Side-chain changes in a minibinder against an SRPBCC family protein

The target is an SRPBCC family protein from Actinomycetota: MSAVRATIDLPADPQRVWDVIMDPHQLERWVTIHRELCSVDDGPPAKGFTMEQRMSIRGAPVTITWEIDELDPPRRATWNGAGPARATAFIEYALEEIPEGTRFHYTNDFTPPGGVIGRVASRALMGGVPDREAAASLERLRALLAAD

The starting binder: DTFDVTIDANGNATYRNSNGQSDDPEDGLKEVEKPGENATVESVKAAIEFFQVLLKAIEEASKEGDTPDMRFRRFRLRQVLRILRRILRRLLQ

Predicted starting complex, target first:
Amino acid sequence: MSAVRATIDLPADPQRVWDVIMDPHQLERWVTIHRELCSVDDGPPAKGFTMEQRMSIRGAPVTITWEIDELDPPRRATWNGAGPARATAFIEYALEEIPEGTRFHYTNDFTPPGGVIGRVASRALMGGVPDREAAASLERLRALLAAD
Amino acid sequence: DTFDVTIDANGNATYRNSNGQSDDPEDGLKEVEKPGENATVESVKAAIEFFQVLLKAIEEASKEGDTPDMRFRRFRLRQVLRILRRILRRLLQ
Repeated sequence: MSAVRATIDLPADPQRVWDVIMDPHQLERWVTIHRELCSVDDGPPAKGFTMEQRMSIRGAPVTITWEIDELDPPRRATWNGAGPARATAFIEYALEEIPEGTRFHYTNDFTPPGGVIGRVASRALMGGVPDREAAASLERLRALLAAD
Repeated sequence: DTFDVTIDANGNATYRNSNGQSDDPEDGLKEVEKPGENATVESVKAAIEFFQVLLKAIEEASKEGDTPDMRFRRFRLRQVLRILRRILRRLLQ
């Protein structure tokens, strides 16, 4: 199991951060591996809200279908993802108000099929790339919020 | 396995691995070549299917413009698949 947990302090209040990170049309502004929003439900985020996202994982275009599971605006959201060949993913966004703005706690967890063998083989291809991609995305988010 | 990342006010990232496992691709390849007691026909087949999908995805993307990184990724995927198929053959004996 390979989970990435990343933390960054953002110069915007929690509602402003929430409006950006929970808007699928803004993924291209901050998620470095985002390539295309293939489909997205109408209306605001809610439990069961679904989107289909194409992402680039070290040159491999991967399509993930995401669904919101838990939602507590503007503080917390979780997404369950379904990838190719029964691979699964999980994302948690958690926002903590701080005097300087918002502390964003980001978690992602990608589970390839095949149990231990799948995880070991995935490390052979990806190494530390997922945690560097998360850090880069969070820094882009900070930069765009600082410019707004 | 958990990878923790903290980004400070200057944009500097600190990385921590909570259980000491290597994230070096070369170490991963060595582990795949020497399967543990948890390898089963079903788990190895599932892993093969996933990495075949990744390989096909990169092959399709390369038709729009092949890059050295794509070529390297396909080479690594083929290595992993060769090892997984060898493991599967042994399990089916």

All structures and binding effects described here are predicted by computation, and none is measured.

1. Problem: Binder S22 has no steady target contact, while S43 rests against target G114. What follows from S to D at position 22 and S to Y at position 43? Solution: The design is predicted to bind worse. D22 finds no partner, Y43 still meets G114, and binder D23 gains a salt bridge to target R123, none of which explains the loss. The start remains the parent, the best design so far.

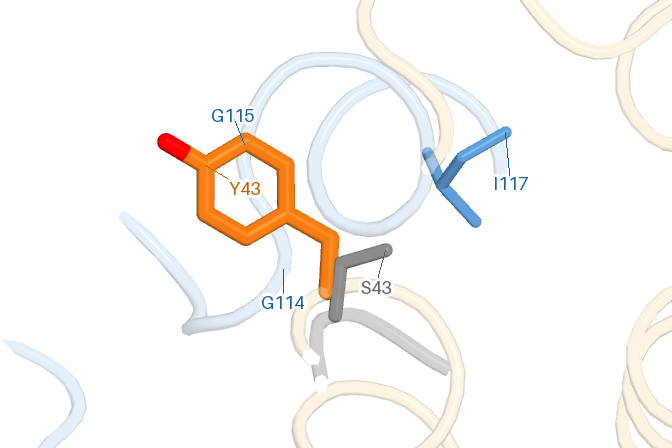
S to Y at position 43 near target G114, with the old side chain gray, the new one orange and target residues blue. Only one of the repeated predictions is pictured each time, with dashes for its possible hydrogen bonds; the text follows the consensus of the predictions, so the two can differ.

2. Problem: Binder strand residue F3 pairs its backbone with target A3 and R5 and touches V4. Binder R73 hydrogen-bonds to the target's L125 backbone and lies against its like-charged R58. What about F to R at position 3 with R to F at position 73? Solution: Predicted binding is greatly improved, and this becomes the parent. R3 keeps the pairing, adding a salt bridge to target D131 and a hydrogen bond to the G127 backbone. F73 nestles against target R58, L125 and M126. Both charge pairing and relief of repulsion plausibly help, though neither change is tested alone.

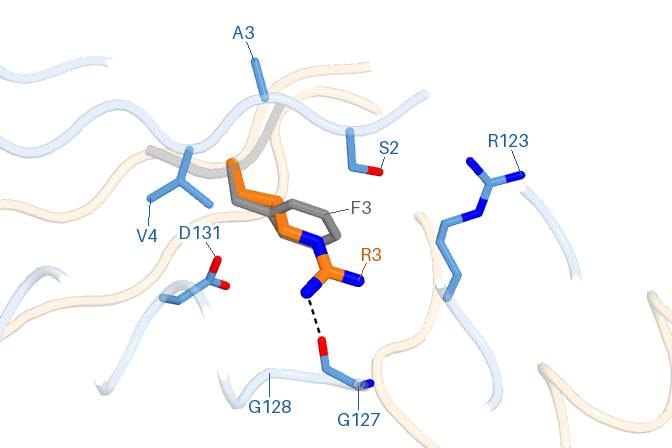
F to R at position 3, with target V4, G127 and D131.

3. Problem: Binder E49, in helix 2, touches target A85. How does E to L at position 49 fare? Solution: Predicted binding is unchanged, so the parent stays. Leucine touches the same alanine, suggesting that either side chain can supply this contact.

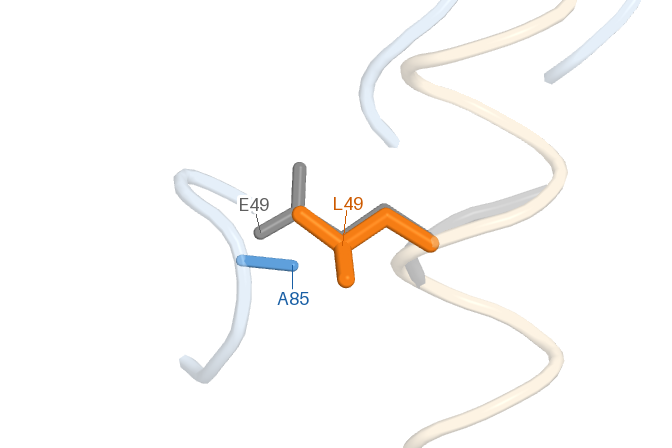
E to L at position 49, beside target A85.

4. Problem: Binder Y15 lies along target helix residues D131, R132 and A135. What does Y to I at position 15 do? Solution: The modelled interaction holds steady, and the change is dropped. I15 reaches only D131, so the ring's wider contacts may contribute little.

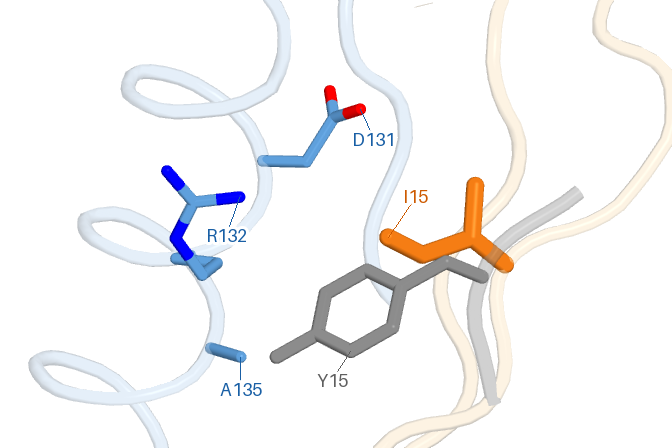
Y to I at position 15, with target D131, R132 and A135.

5. Problem: Binder L84, in helix 3, leans on target I117. What comes of L to F at position 84? Solution: The design is predicted to bind about equally well, and leucine stays. The ring touches target A121 as well as I117, so a larger nonpolar group apparently fits without benefit.

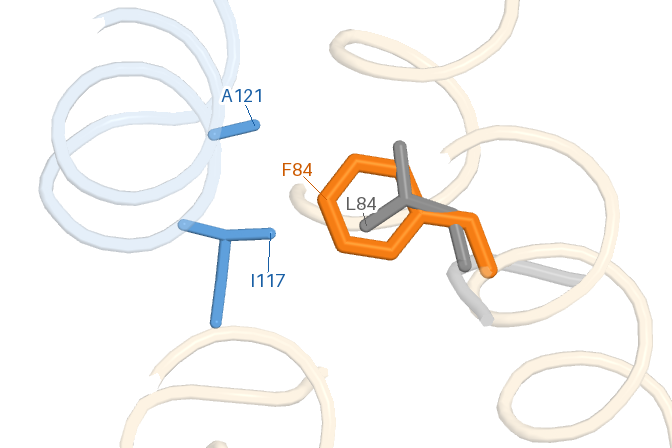
L to F at position 84, near target I117 and A121.

6. Problem: Binder P35, in helix 1, only grazes target I117. What happens with P to E at position 35? Solution: The modelled interaction gets stronger, giving a new parent. E35 lies against target V116 and I117, perhaps because its longer side chain reaches this nonpolar patch. Elsewhere, binder E49 gains a salt bridge to target R86.

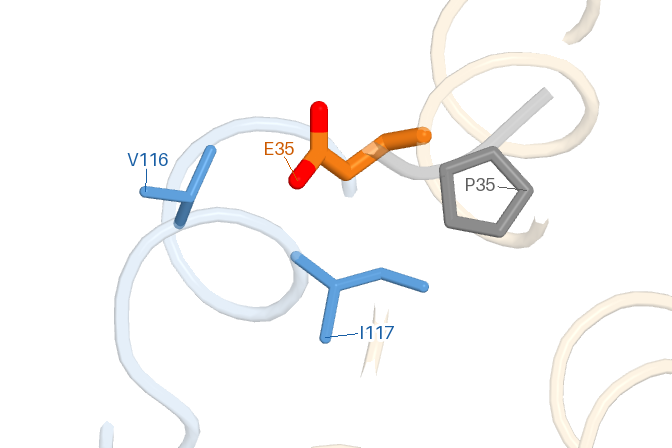
P to E at position 35, with target V116 and I117.

7. Problem: Binder L84 still contacts target I117. How about L to R at position 84? Solution: Predicted binding is sharply reduced, and the parent stands. R84 touches I117 and hydrogen-bonds to its backbone, but this probably cannot repay the cost of placing a charge in nonpolar surroundings.

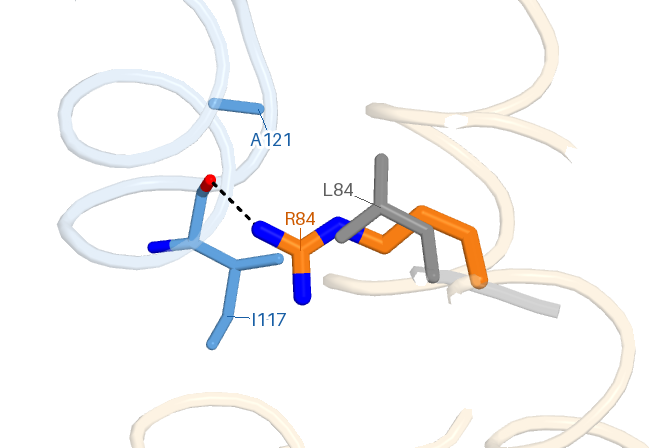
L to R at position 84, near target I117 and A121.

8. Problem: The backbone of binder A9 hydrogen-bonds to target R142, while binder E49 touches target A85 and pairs with R86. What results from A to G at position 9 and E to D at position 49? Solution: Predicted binding stays level, and neither is kept. G9 retains the hydrogen bond. The shorter D49 scarcely reaches A85 and loses the salt bridge, which therefore seems dispensable.

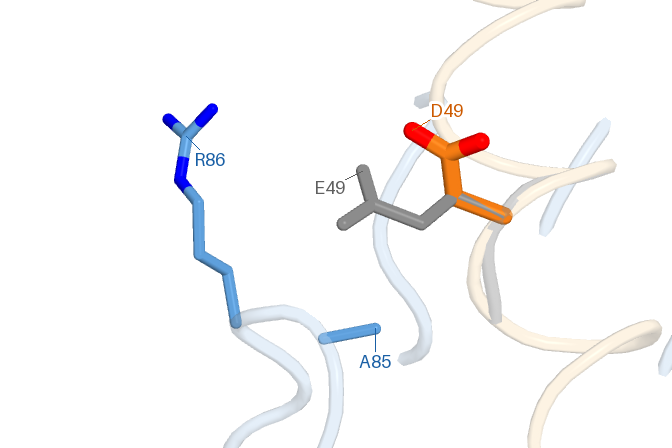
E to D at position 49, with target A85 and R86.

9. Problem: Binder T2 touches target R5, and binder R76, in helix 3, touches target L125. What do T to V at position 2 and R to L at position 76 bring? Solution: The design is predicted to bind better and becomes the parent. V2 keeps the R5 contact, while L76 only brushes target R58, A124 and L125. Valine may suit the strand, and leucine removes a positive charge near R58, but their contributions cannot be separated.

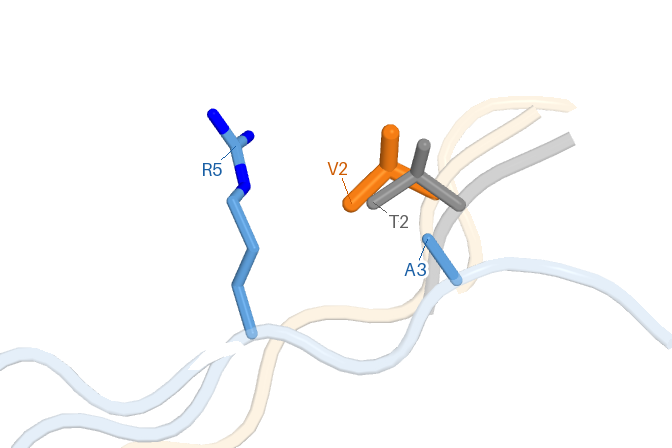
T to V at position 2, with target A3 and R5.

10. Problem: Binder V5 and I7 pair their backbones with the target strand at R5 and T7, and between them touch target A6, I8, D131, A135 and L138. What follows from V to Q at position 5 and I to Q at position 7? Solution: Predicted binding is about the same, and the parent stays. Yet neither glutamine holds a steady contact, and binder V2 and R3 lose contacts too. These losses leave the outcome unexplained.

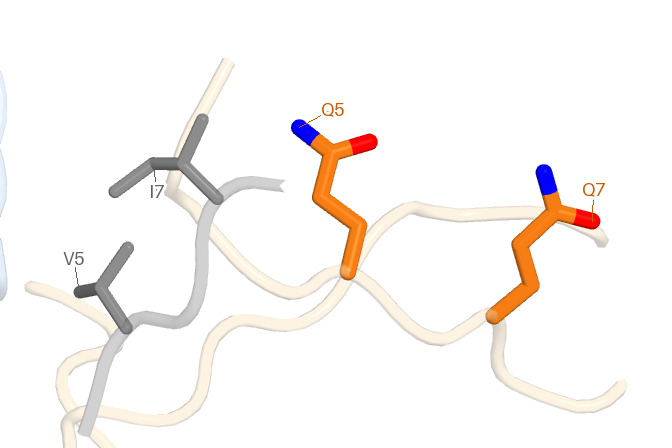
V to Q at position 5 and I to Q at position 7, with the old binder laid onto the new pose and no target residue near enough to draw.

11. Problem: Binder D4 forms a salt bridge with target R5. How does D to A at position 4 turn out? Solution: The modelled interaction is about as strong, and aspartate is retained. Alanine hardly reaches R5, suggesting that the bridge adds little.

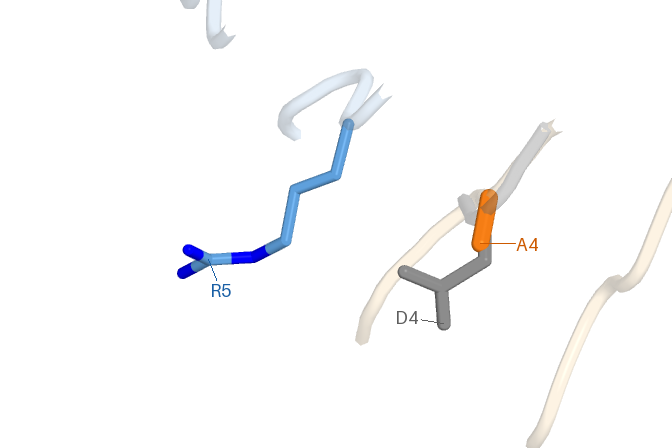
D to A at position 4, beside target R5.

12. Problem: Binder loop residue A9 now just brushes target R142. What about A to D at position 9? Solution: Predicted binding is unchanged, as is the parent. Despite its opposite charge, D9 forms no salt bridge with R142, which may be why nothing is gained.

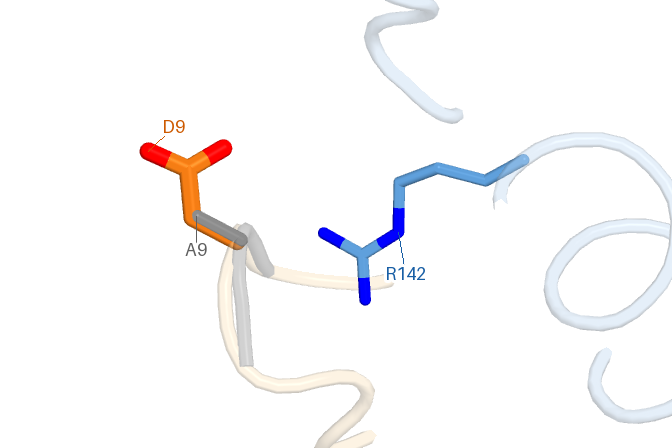
A to D at position 9, near target R142.

13. Problem: In helix 3, binder D69 forms a salt bridge with target R58, and binder V80 touches target L125. What happens with D to Y at position 69 and V to F at position 80? Solution: The modelled interaction gets weaker, so both are dropped. Y69 touches R58 without the bridge, F80 meets target A121, A124 and L125, and binder M70 loses target G59. Lost charge pairing, crowding or both could be responsible.

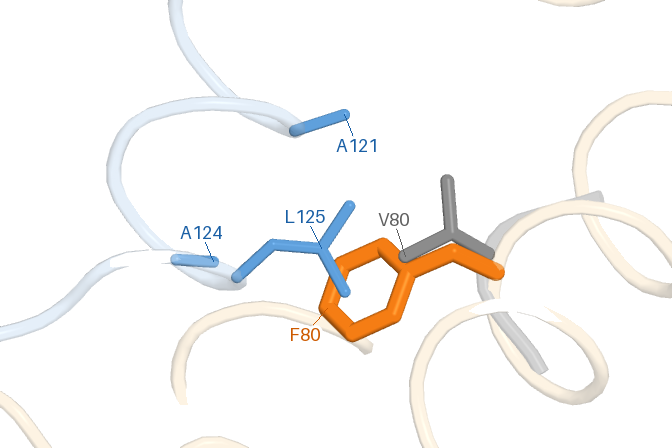
V to F at position 80, with target A121, A124 and L125.

14. Problem: Binder loop residue Q21 skims target S2 and R123. What does Q to L at position 21 do? Solution: The design is predicted to bind much like the parent and is set aside. L21 settles against R123, apparently to little effect.

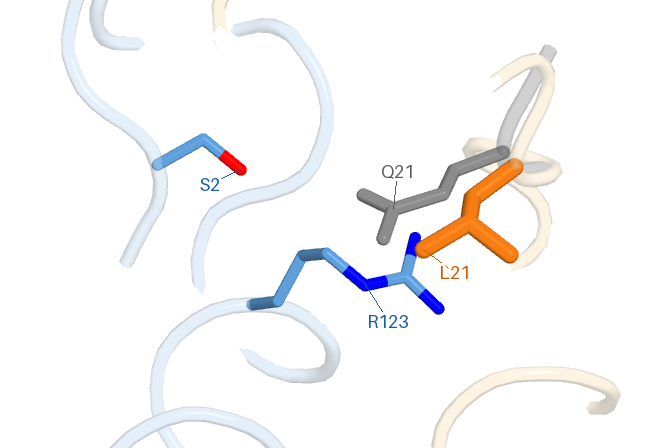
Q to L at position 21, near target S2 and R123.

15. Problem: Binder F51, in helix 2, sits against target A121, S122 and L125. What comes of F to Y at position 51? Solution: Predicted binding is unchanged, and phenylalanine stays. Y51 keeps those contacts and hydrogen-bonds to the target backbone at G118 and S122, perhaps merely replacing bonds to water.

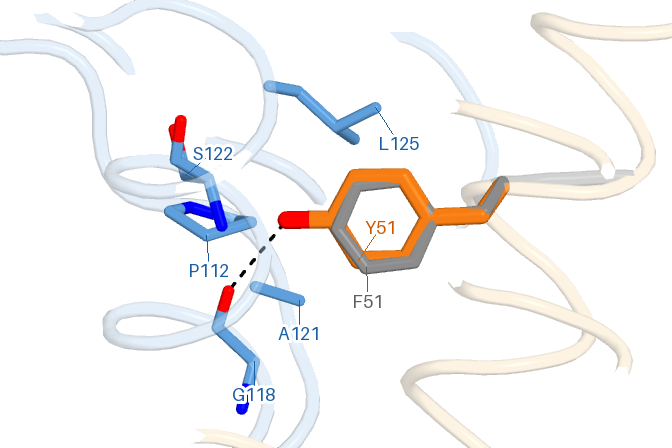
F to Y at position 51, with target G118, A121, S122 and L125.

Design 9 is the best overall and is predicted to bind far better than the start. It carries V2, R3, E35, F73 and L76: DVRDVTIDANGNATYRNSNGQSDDPEDGLKEVEKEGENATVESVKAAIEFFQVLLKAIEEASKEGDTPDMRFFRFLLRQVLRILRRILRRLLQ

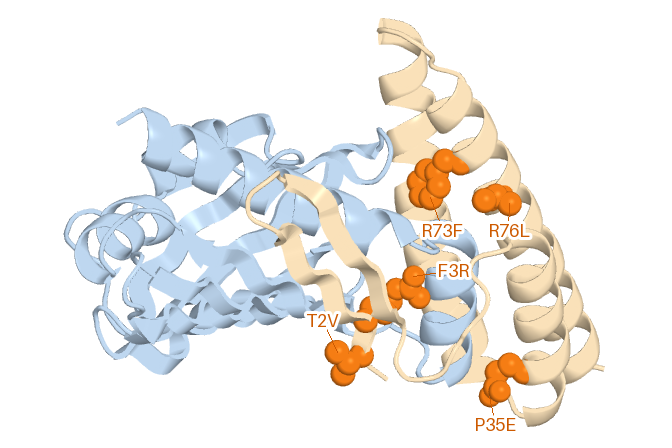
The final complex, with the target pale blue, the binder pale orange and side chains that differ from the start as orange spheres.

What does this target want? In the model, binder positions 2 to 7 run along a target strand, binder F50 covers the patch around target P84, F110 and P113, and binder F51, F73, L77 and V80 surround target L125.

The predictions favor arginine at binder position 3, facing target D131, together with phenylalanine at 73, beside target R58. They also favor valine at 2 combined with leucine at 76, glutamate at 35 reaching target V116 and I117, and a nonpolar residue at 84. They disfavor arginine at 84, D22 combined with Y43, and Y69 combined with F80. Extra contacts or hydrogen bonds alone do not ensure better predicted binding.